A minibinder for a mycobacterial TfoX N-terminal domain

The binder covers a stretch of β-sheet and neighboring loops on a TfoX N-terminal domain-containing protein from an unclassified Mycobacterium. Aromatic side chains lie on this surface, with several arginines around them, and the 75-residue minibinder meets it mainly through its first and third helices. All structures and effects on binding described here are computed, not measured.

Target sequence: MRADGHFFASYDRRSNALVVKLPAARVDGLIEAGAAEPFAPSGRRFREWASIGSGREEAWPALLREALAFVAGRVVSGD

Starting binder: NNESPASEAERREAIEIIKQMFATMMKMAKRSGMPASVIRRLEKARDEVLAEFKRTGLAEEAYDKAERAINEIMA

The first mutant combines M28Y, R31F, Y63D and E67Q, and computed binding goes down sharply. Originally, binder M28 lies among target F7, S10, F39 and W49, while R31 only grazes the surface. Binder Y63 rests on target R44, and binder E67 pairs with target R47. The mutant cannot be placed reliably, so no single mutation can be blamed.

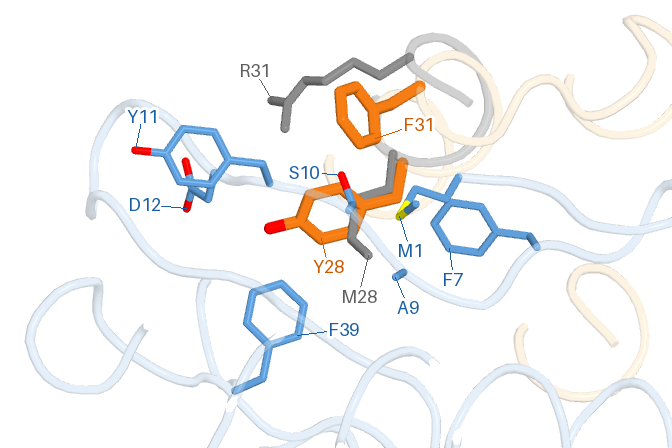
M28Y and R31F overlaid on the earlier pose near target F7, S10, Y11 and F39, with old side chains gray, new ones orange and target residues blue. The close-ups each come from a single predicted structure, whose polar contacts are dashed; some don't hold up in repeat predictions, and the text doesn't count them.

E60Q alone is predicted to be very harmful. In helix 3, binder E60 forms a salt bridge with target R44, and with glutamine no dependable complex emerges. The two side chains are nearly the same size, which suggests that the negative charge is what counts.

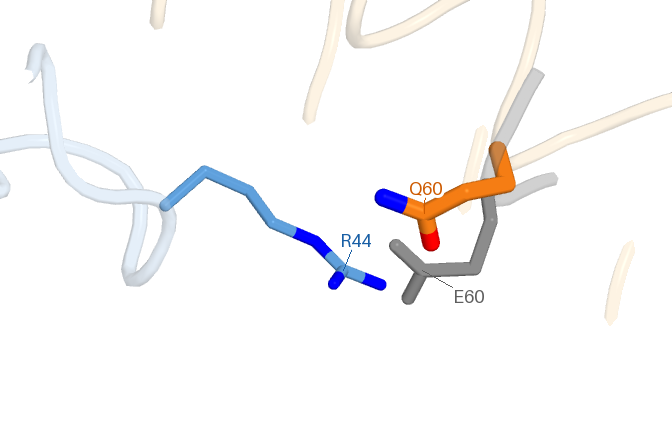
E60Q beside target R44.

Together, E60I and D64Q are expected to hurt greatly. They remove two binder acids that pair with target R44, the second also with R47, and the binder's position becomes uncertain. Leaving these arginines short of partners is a plausible cause.

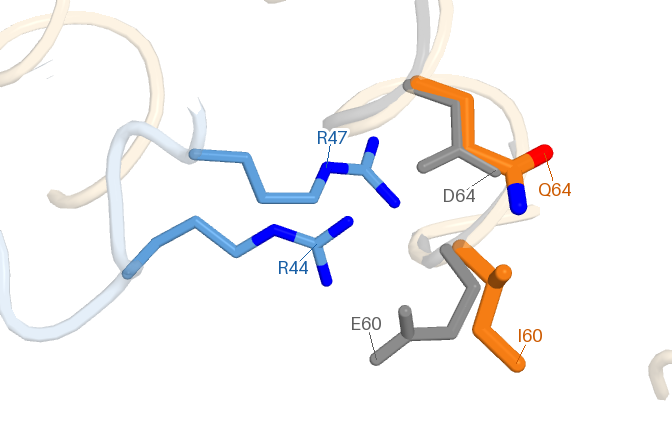
E60I and D64Q overlaid on the earlier pose, with target R44 and R47.

With T24A and S32G, computed binding stays about the same, and the pair is not kept. At binder position 24, alanine still touches target P41 but loses F39. Glycine gives up the serine's hydrogen bond to the target M1 backbone and most of its contact with F7. These helix 1 contacts seem dispensable, unless the two effects cancel.

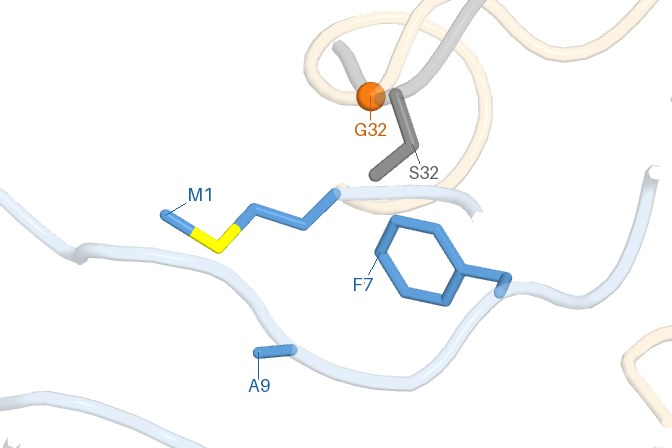
S32G near target M1, F7 and A9.

Pairing S32G with N71D is computed to be favorable, and both are carried forward. Binder N71 in helix 3 scarcely reaches target K21, whereas aspartate forms a salt bridge with it, despite the like charge of target E48 nearby. Glycine again loses the serine's hydrogen bond, and binder M34 gains contact with target G5. The new charge pair may explain the gain, though N71D is not tested alone.

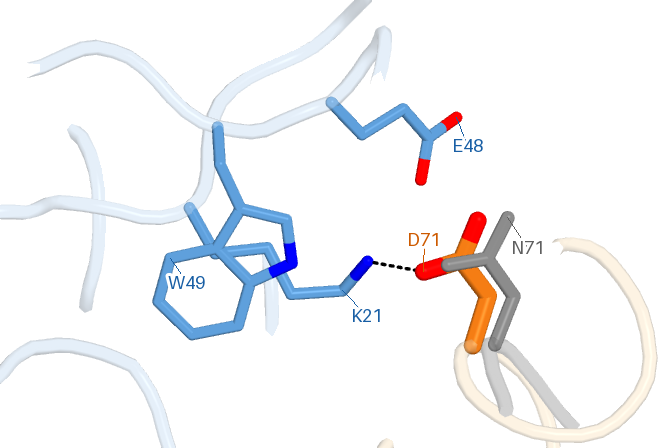
N71D with target K21, E48 and W49.

M28V, made on this design, is predicted to be strongly harmful. The binder's methionine spans target F7, S10, F39 and W49, and the mutant has no well-defined placement. Short, branched valine probably leaves too much of this aromatic patch unfilled in this version of the binder.

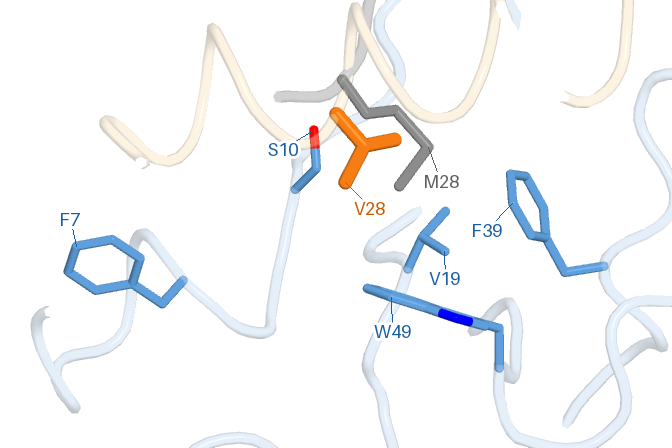
M28V among target F7, S10, F39 and W49.

The set I17D, M25F, K27R and E67Q is expected to help, giving the best design so far. In helix 1, D17 makes a backbone hydrogen bond to target S42, which isoleucine only brushed. Binder F25 keeps methionine's contacts with target F46 and W49 and adds F39, as suits a ring among rings. Binder R27, like the lysine, lies near the positive target R14. In helix 3, Q67 trades glutamate's bonds to target R47 for a hydrogen bond to the target R45 backbone. Binder Q20 also leaves target S42, and binder D64 loses its salt bridges. The credit belongs to the set as a whole.

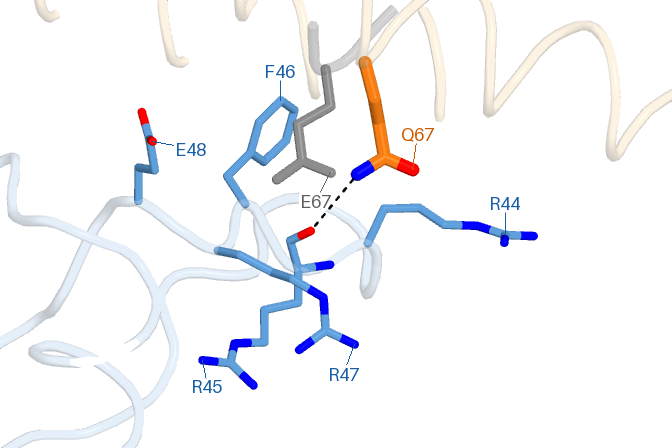
E67Q beside target R45, F46 and R47.

A29N with Y63W sends computed binding far down. Beforehand, binder A29 lightly touches target F7, and binder Y63 lies against target R44. A larger polar group or a bulkier ring might fit badly, but there is no trustworthy structure to distinguish them.

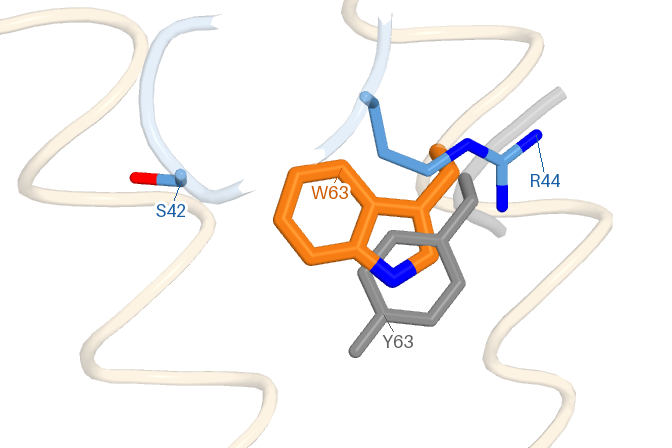
Y63W near target S42 and R44.

The mutant carrying F25I and A75L is computed to be highly unfavorable. It replaces the binder's ring amid target F39, F46 and W49, and enlarges the terminal alanine, which has a backbone hydrogen bond to target H6. Lost aromatic packing is a reasonable guess, although how this mutant sits is unresolved.

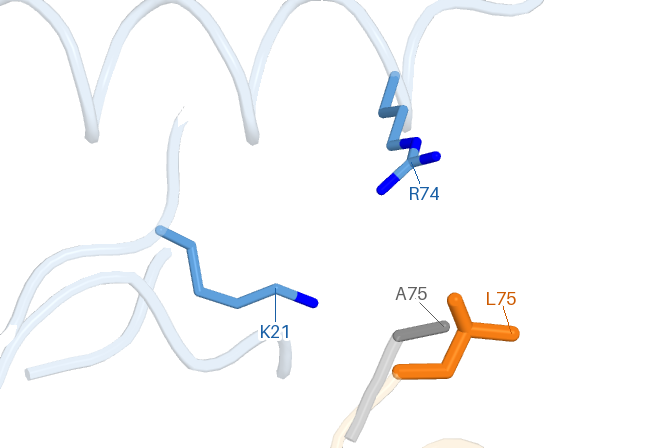
A75L with target K21 and R74.

G32V and M34E together are expected to hurt badly. At the end of helix 1, valine presses on target M1, R2 and F7, which glycine only skims. In the following loop, glutamate forms a salt bridge with target R2 but loses methionine's contacts with target G5 and F7. The charge pair may not repay the lost hydrophobic cover, or valine may crowd the helix end.

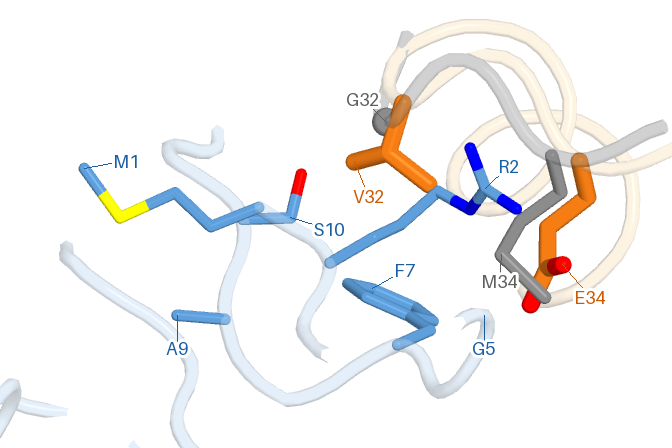
G32V and M34E near target M1, R2, G5 and F7.

Computed binding also falls steeply with I70V and D71A. Binder I70 leans on target F46, while D71 by now only grazes that ring and no longer pairs with target K21. Shortening both may expose the ring, but the mutant's contacts cannot be assigned.

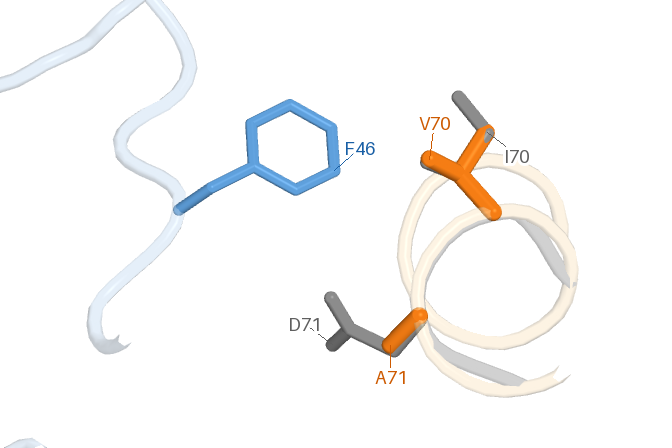
I70V and D71A overlaid on the earlier pose, with target F46.

M28V combined with Y63L is predicted to be helpful, and both mutations are kept. Binder V28 retains target F7 and W49, loses F39, and makes a backbone hydrogen bond to S10. Leucine takes over tyrosine's place on target R44. Meanwhile binder M21 gains contact with target S42, and binder F25 with target P41. Since M28V was very harmful earlier, its effect appears to depend on its surroundings: F25 may now fill the space, or L63 may let the helices settle differently.

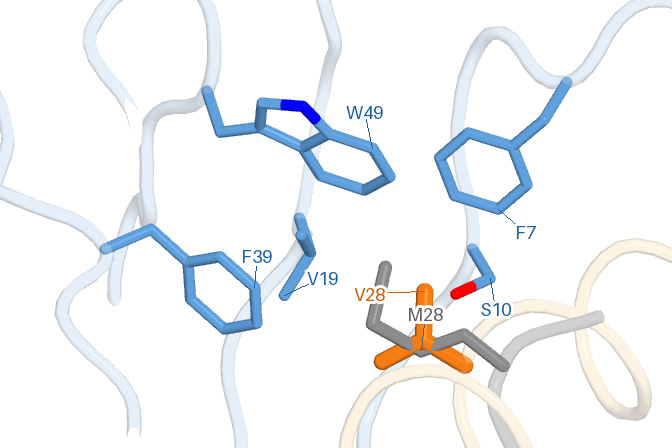
M28V with target F7, S10, V19, F39 and W49.

With R31N, computed binding goes up, and this becomes the best design so far. The binder's arginine sits near target R13, whereas asparagine hydrogen-bonds to the target Y11 backbone. Relief of charge repulsion and the new bond probably both contribute.

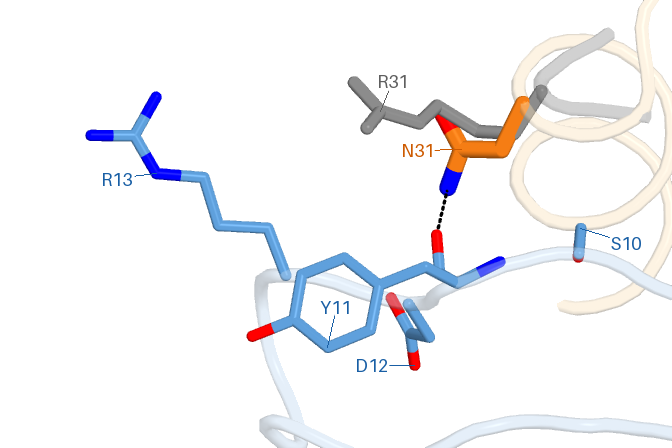
R31N beside target Y11, D12 and R13.

A mutant with N31D, G32F, E60D and L63M is computed to be very unfavorable. Binder D31 bonds to target S10 instead of Y11. Binder F32 spreads across target F7 through S10 and W49, but glycine's backbone bond to target M1 is gone. Binder M63 stays on target R44, while the shorter D60 loses that salt bridge. Binder R27 also parts from target D12. The added packing apparently cannot make up for the lost polar contacts.

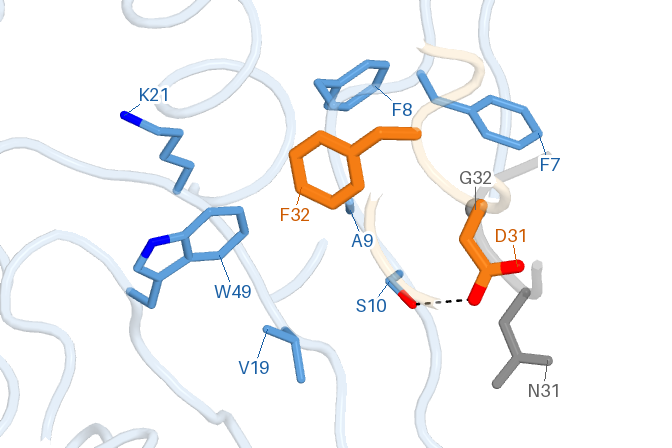
G32F and N31D near target F7, F8, A9, S10 and W49.

Q67L is expected to hurt severely. The binder's glutamine rests on target F46 and hydrogen-bonds to the R45 backbone. Leucine's side chain cannot make that bond, which may be why no convincing complex is modelled.

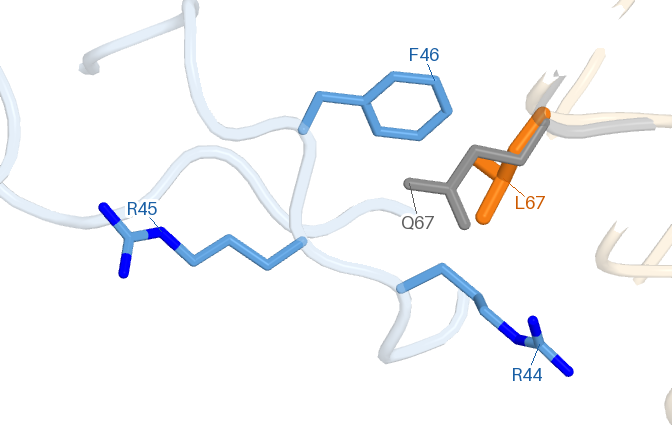
Q67L overlaid on the earlier pose, with target R44, R45 and F46.

R27K is predicted to be harmful, though less drastically. Binder R27 forms a salt bridge with target D12 and lies against target R14. Lysine keeps only the like-charge proximity to R14, so arginine's longer reach and flat guanidinium group seem better suited here.

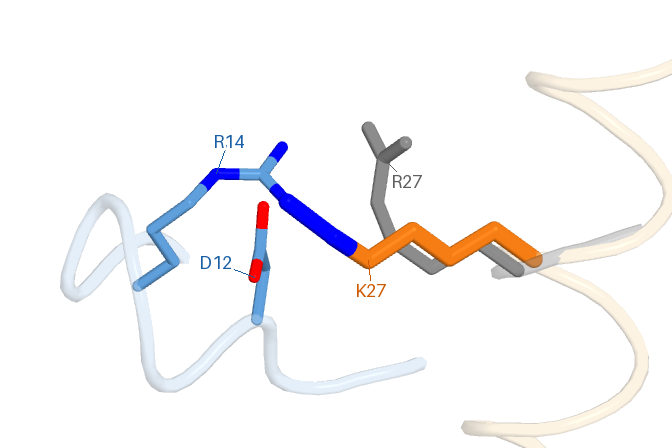
R27K with target D12 and R14.

The best design overall is the one completed by R31N, carrying I17D, M25F, K27R, M28V, R31N, S32G, Y63L, E67Q and N71D. Its computed binding is far better than that of the starting binder, and its interface is predicted with confidence.

Final binder: NNESPASEAERREAIEDIKQMFATFMRVAKNGGMPASVIRRLEKARDEVLAEFKRTGLAEEALDKAQRAIDEIMA

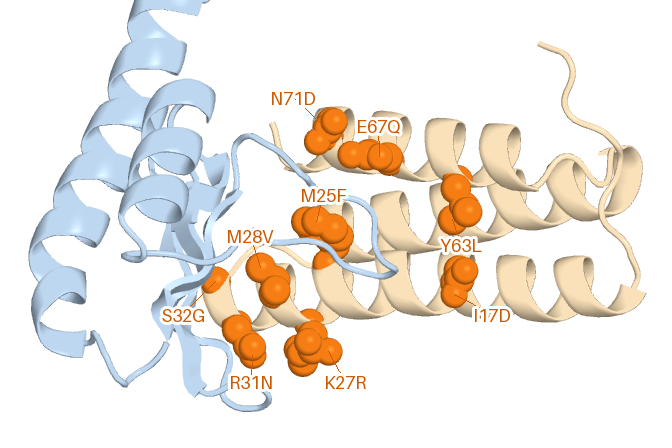
The final complex, with the target pale blue, the binder pale orange and side chains that differ from the start as orange spheres.

The predictions favor a hydrophobic center over target F7, F39, F46 and W49, supplied by binder M21, F25, V28, M34, I70 and M74. Valine at 28 is favored only in the later setting that includes F25 and L63. Around this center, the clearest preferences are polar: glutamate at binder position 60 for target R44, a hydrogen-bonding side chain such as glutamine at 67 for the target R45 backbone, asparagine at 31 for the target Y11 backbone, and arginine at 27 for target D12. Aspartates at 17 and 71 and glycine at 32 are supported only as parts of combinations.

The predictions argue against neutralizing binder position 60, putting leucine at 67, or placing a positive charge at 31. Less certainly, because other mutations accompany them, they also disfavor a shorter acid at 60, bulk at 32, charge at 34, and smaller side chains at 25 and 70.